Client: What is the target, and where is the site?

Consultant: It is a TonB C-terminal domain-containing protein from Kozakia baliensis, possibly just one domain of it. The site consists mostly of beta strands, bordered by loops and a few helical residues. Every structure and effect we discuss is computed, and none comes from measurement.

Client: Here is the target sequence: MAPRIAAPPAPPEKQEKPGCTAPTPTYPASARVMHEQGIAVLALTLAPGGRIQSSSIARSSGYDDLDDAALSIAGHLSCQNTGSEPAQLSLPVNFRLHR

And the starting design, an 86-residue minibinder: SARRRAYYKEMENMRLPLLRENGEIVIYPPSQARVIIDAMFEYQEDRRRNRAERRRRLRRAGLSEAQIDELERIFENGPFLTAEDQ

This is the structural model for those sequences.
Amino acid sequence: MAPRIAAPPAPPEKQEKPGCTAPTPTYPASARVMHEQGIAVLALTLAPGGRIQSSSIARSSGYDDLDDAALSIAGHLSCQNTGSEPAQLSLPVNFRLHR
Amino acid sequence: SARRRAYYKEMENMRLPLLRENGEIVIYPPSQARVIIDAMFEYQEDRRRNRAERRRRLRRAGLSEAQIDELERIFENGPFLTAEDQ
């Protein structure tokens, strides 16, 4: 069952609170080679209806290429906002290397 | 300045959606979201350093022991967006 918040905009009544879904981020090749890891936090402002009005890095991962990869995710987010006011969300993106 | 401070207050009004271990998404209000994000970064650096103080800050923000325990597991394992190397 889809999460209440991340549910895409669809005919069903699953859109109660602002939320976003995203494809799995791709680890940047440069960051993989350099063994960079960290969490980048995106700041998103969603218009009513869910269109992304703005996106930025609210908190840097410490690495420019990871932050850029996180920002590129913003262009692929599917977001919902059933409210009448803009919604402000933070979205952590974790770049972790596993063996 | 007062304008800079007001601007940061608006940026600090961000809510935090997190995926719980049971598959539900919970939205934390801004006051809890800030403390949770700070804790997340601290766990990434060293999960044991200052853990008691970190947990105290989360309790002060209104989270229960069970919620804090779950958050620490989430910090370690996800399930927020994760890019994974193959």

Each round mutates the baseline, the best design so far. What does I37M+F41M+E84F do?

Consultant: It is expected to hurt. Two hydrophobic residues in the binder's first helix become flexible methionines, and its third strand trades an acid for a ring. Neither this variant nor the start can be placed reliably on the target, so contacts offer no explanation.

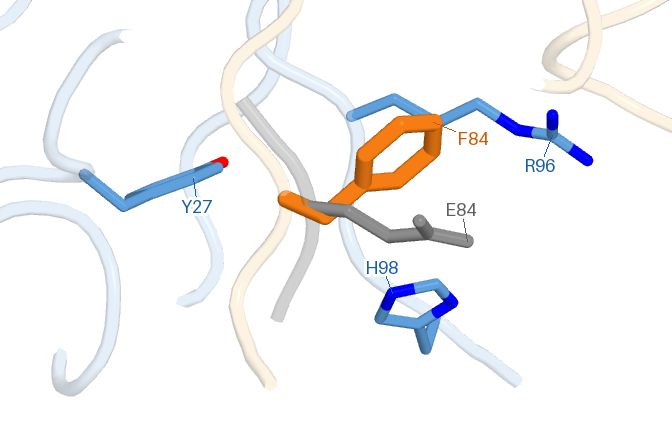
E84F near target Y27, R96 and H98, with the old side chain gray, the new one orange and target residues blue. The close-ups each come from a single predicted structure, whose polar contacts are dashed; the description keeps to bonds found in a majority of the models.

Client: What about M14S+V26L+Q44W?

Consultant: Predicted affinity is lower than for the start. A binder loop residue becomes small and polar, while the second strand and first helix gain bulk. The binding mode remains uncertain.

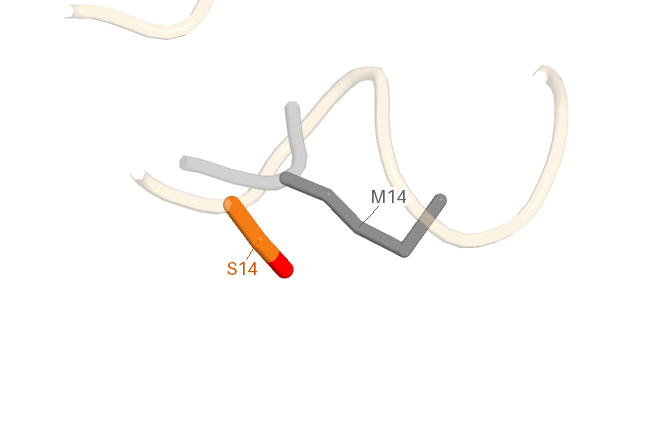
M14S, with the old binder laid onto the new pose and no target residue close enough to draw.

Client: And P17K+L81I+D85E?

Consultant: The modelled interaction gets weaker. The binder's first strand gains a positive charge, and its third gets a beta-branched residue and a longer acid, with no dependable interface to interpret.

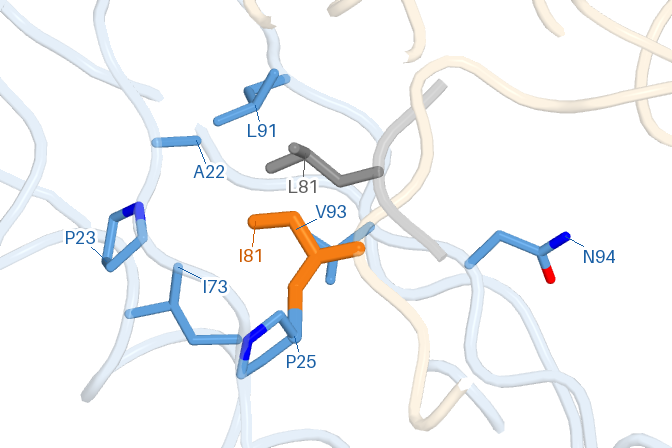
L81I beside target A22, P25, I73, L91 and V93.

Client: How does F75V+T82S fare?

Consultant: It is predicted to diminish binding. The binder loses a ring from its third helix and a methyl group from its third strand, and its placement stays unresolved.

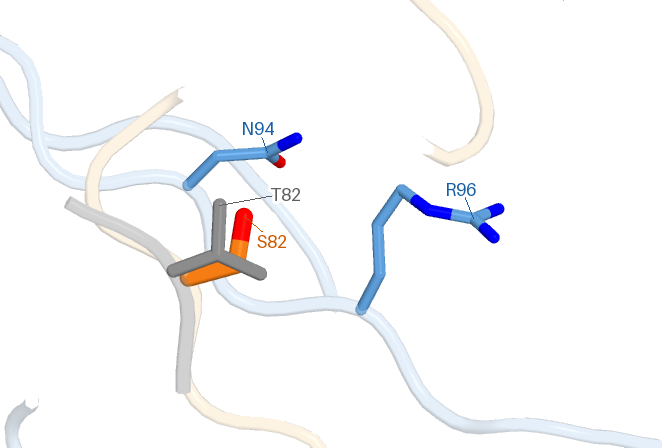
T82S with target N94 and R96.

Client: What happens with M14F+I27Q?

Consultant: This pair is expected to hurt. A binder loop residue turns aromatic and a hydrophobic strand residue turns polar, but there are no trustworthy contacts to say which matters.

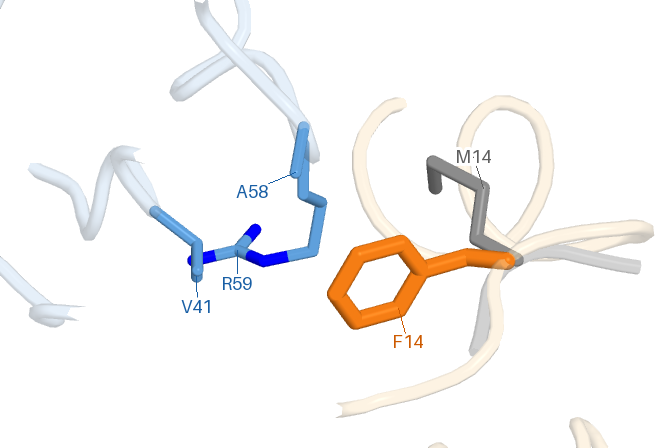
M14F near target V41, A58 and R59, with the old binder laid onto the new pose.

Client: And Q44V+F80I+L81V?

Consultant: Predicted affinity is lower. Beta-branched side chains enter the binder's first helix, its third strand and the loop preceding that strand, without settling how it docks.

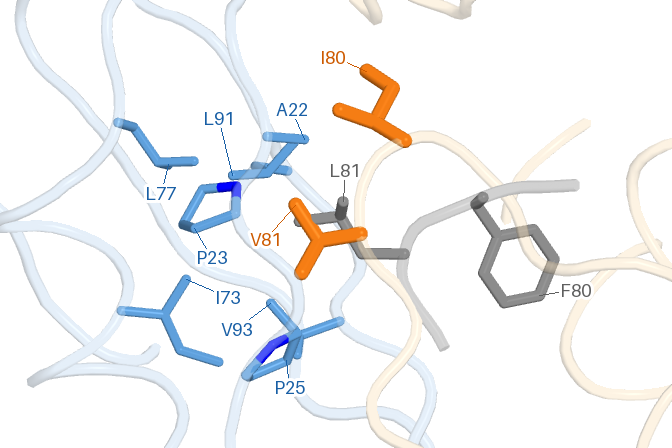
L81V+F80I near target A22, P25, L91 and V93.

Client: What of E76D+F80V+L81A?

Consultant: It weakens the modelled interaction. All three side chains shrink, leaving less hydrophobic surface around the start of the binder's third strand. The geometry is too uncertain to establish a cause.

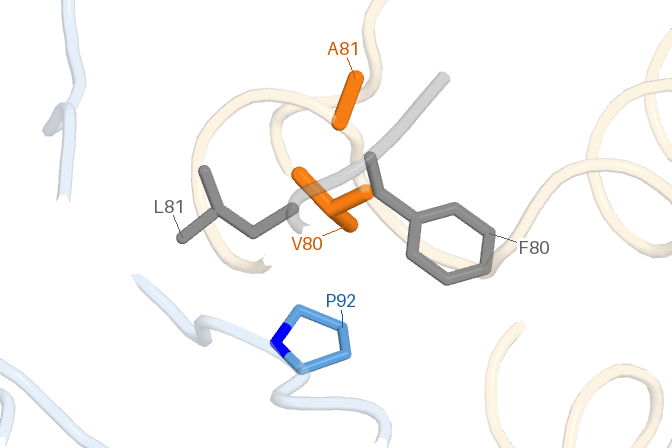
L81A+F80V near target P92, with the old binder laid onto the new pose.

Client: How about R15L+F80L+D85A?

Consultant: That is predicted to diminish binding, so the start remains the baseline. Two charged strand residues become nonpolar and a loop loses its ring, still without a reliable placement.

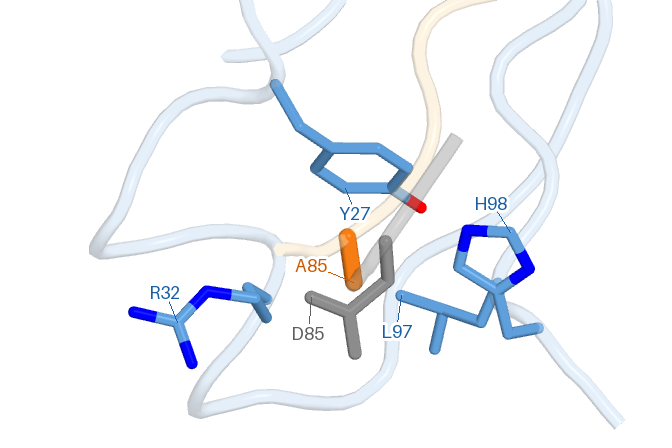
D85A among target Y27, R32, L97 and H98.

Client: And I25L+P79F+D85A?

Consultant: Predicted affinity is far higher, and this becomes the baseline. The binder now docks in a defined way. Its L25, in the second strand, rests against target P18, and its loop residue F79 lies against target I39, P92 and N94. In the third strand, binder A85 meets target Y27 and R32 and forms backbone hydrogen bonds with target R96 and H98.

Phenylalanine plausibly suits that largely nonpolar patch, while alanine may let the backbones pair without burying a charge. Yet D85A also appears in the previous, losing round, so it is no guarantee, and the credit belongs to the combination.

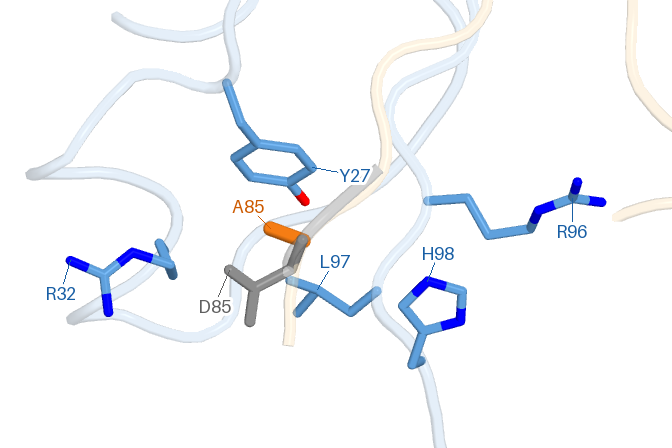
D85A with target Y27, R32, R96, L97 and H98.

Client: From that baseline, what does P17I+D38Q+F79R do?

Consultant: It is expected to hurt. In the binder's first strand, I17 keeps proline's contact with target L89 and adds target L91. It also gains a backbone hydrogen bond with target S90, perhaps using the amide hydrogen that proline lacks. However, binder D38's salt bridge to target R59 dwindles to a glancing contact, and binder R79 finds no stable partner where phenylalanine covered a patch.

Elsewhere, binder L18 gains target P92, binder L81 trades target V93 for A22, and binder E76 loses its hydrogen bond to target R96. The lost charge pair and aromatic packing probably outweigh the gains.

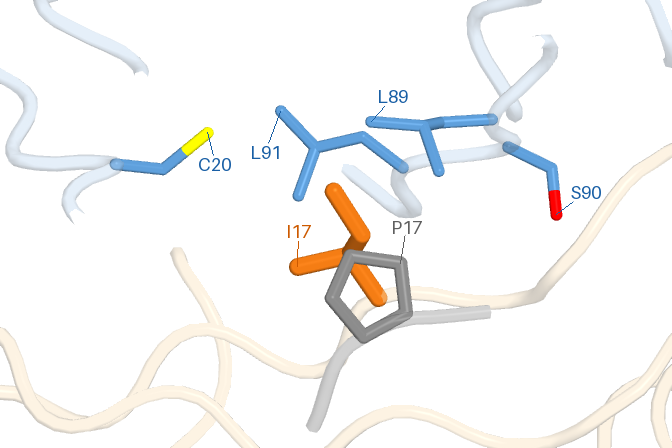
P17I beside target C20, L89, S90 and L91.

Client: What about M14F+E76F?

Consultant: The modelled interaction gets much weaker. In the baseline, binder M14 nestles against target A43, L89 and S90, and binder E76, in the third helix, has a backbone hydrogen bond to target R96. With both replaced, no clear binding mode survives. A rigid ring may fit poorly where methionine can bend, though either mutation could be responsible.

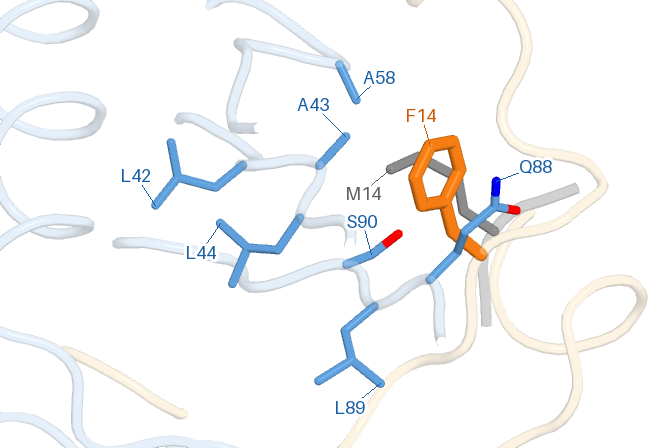
M14F among target A43, A58, Q88, L89 and S90.

Client: And R4S+F41L+F79Y?

Consultant: Predicted affinity is far lower, and the docking becomes uncertain. Binder R4 only grazes target S60, D64 and D67 in the baseline, but binder F41, in the first helix, covers target I39, V41 and R59. Leucine offers less surface there, and tyrosine adds a hydroxyl to binder F79, which also contacts target I39. Disturbing both rings is a plausible cause, although neither is changed alone.

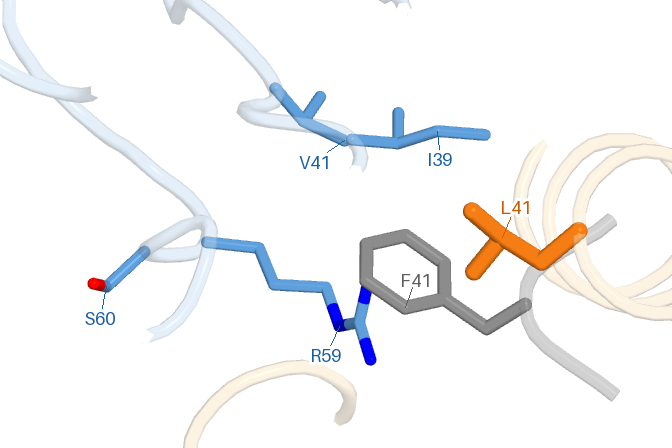
F41L facing target I39, V41, R59 and S60.

Client: How does S1G+R4F+G78N do?

Consultant: It is predicted to diminish binding sharply, leaving no reliable placement. All three original loop residues make only light contact: binder S1 with target G62, binder R4 around target D64 and D67, and binder G78 with target R96. That hardly explains so large a loss. Arginine's charge may complement the nearby acids, or glycine may permit a turn that positions binder F79.

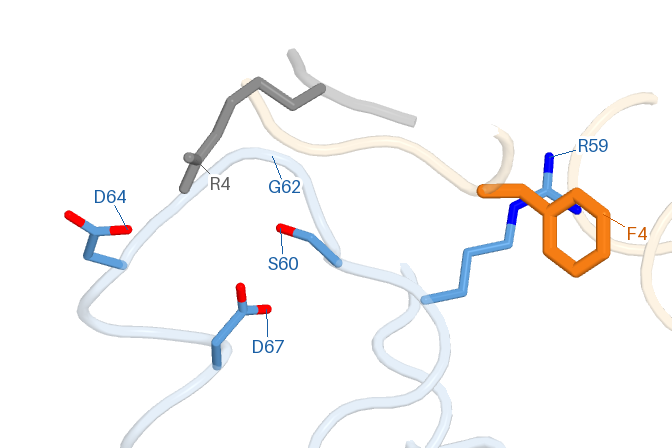
R4F near target S60, G62, D64 and D67, with the variant laid onto the earlier design's pose.

Client: What about M11P+M14A+L81I?

Consultant: This is expected to help, and all three carry forward. In the third strand, binder I81 retains leucine's packing with target L91 and V93 and its backbone pairing with target N94, while also reaching target A22, P25 and I73. Isoleucine's branching may fit this hydrophobic surface better, although L81I also belongs to a losing set on the starting design.

In the loop, binder position 11 gives up target A58 and just brushes target S90. Binder A14 contacts target Q88 and L89, where methionine met A43, L89 and S90, and binder R15 loses a backbone hydrogen bond to target S90. The loop and strand contributions cannot be separated.

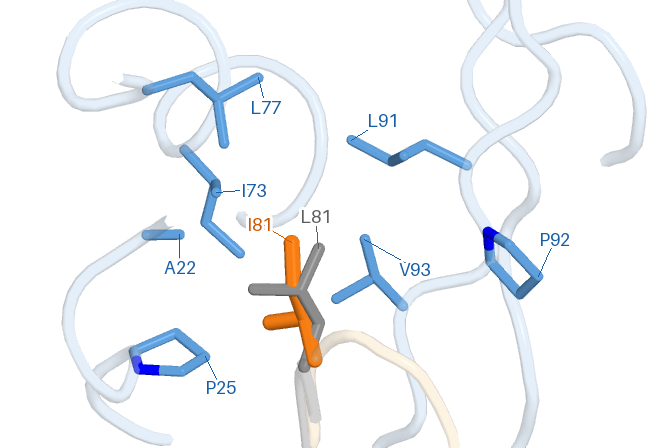
L81I among target A22, P25, I73, L91 and V93.

Client: And R15V+L19R?

Consultant: The modelled interaction gets stronger, making this the baseline. Both sit in the binder's first strand. Like the arginine before it, binder V15 pairs its backbone with target Q88 and S90, and it adds packing against target L89. Binder L19 has no lasting contact, whereas R19 lightly touches target C20 and T21. Valine's preference for strands and nonpolar neighbours is a reasonable explanation, though R19 may contribute.

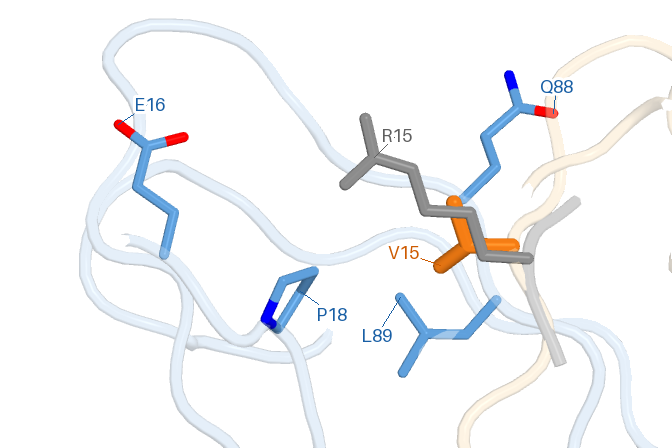
R15V with target E16, P18, Q88 and L89.

Client: What does Y8F+E84D do?

Consultant: It is expected to hurt greatly. Binder E84 lies against target R96 and H98, forming a salt bridge with the arginine and a hydrogen bond with the histidine. Binder D84 merely skims that region, suggesting that the same charge on a shorter side chain cannot reach properly. In the loop, binder Y8 rests on target A58, which F8 scarcely meets, so this mutation may share the blame.

Binder A85 gains contact with target L97, but binder E76 loses its hydrogen bond to target R96, and binder T82 its packing against target N94.

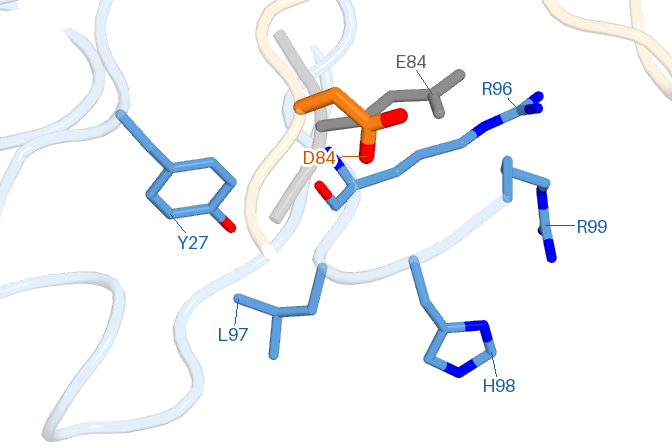
E84D near target Y27, R96, L97 and H98.

Client: Which design comes out best overall?

Consultant: The one carrying M11P+M14A+R15V+L19R+I25L+P79F+L81I+D85A. Its predicted affinity is far higher than the start's, and its interface is modelled with confidence.

Its sequence is: SARRRAYYKEPENAVLPLRRENGELVIYPPSQARVIIDAMFEYQEDRRRNRAERRRRLRRAGLSEAQIDELERIFENGFFITAEAQ

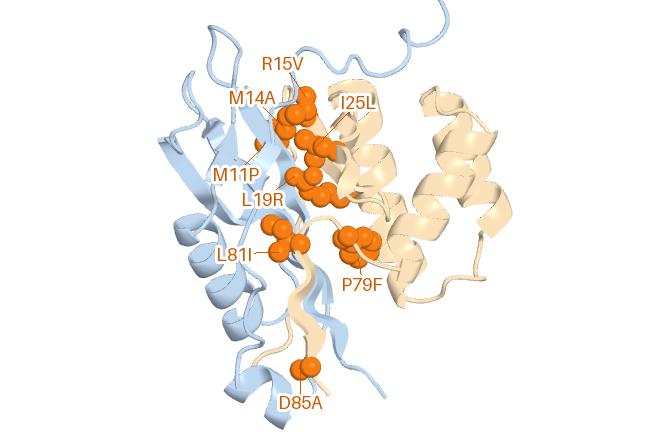
The final complex, with the target pale blue, the binder pale orange and side chains that differ from the start as orange spheres.

Client: So what does this target want from a binder?

Consultant: The predictions favor backbone pairing supported by compact nonpolar side chains. Binder V15 pairs with target Q88 and S90, while binder I81, A83 and A85 pair along target N94, R96 and H98. Beta-branched residues appear to suit binder positions 15 and 81, and alanine positions 14 and 85. The favored designs also keep binder F41 and F79 around target I39, plus two acids facing arginines: binder D38 for target R59, and the longer E84 for target R96.

The predictions argue against a ring at binder position 14, smaller replacements for F41, arginine or tyrosine at 79, neutralizing D38 or shortening E84. Even lightly contacting binder residues such as R4 and G78 deserve caution. Because every round combines mutations, each of these preferences is an inference.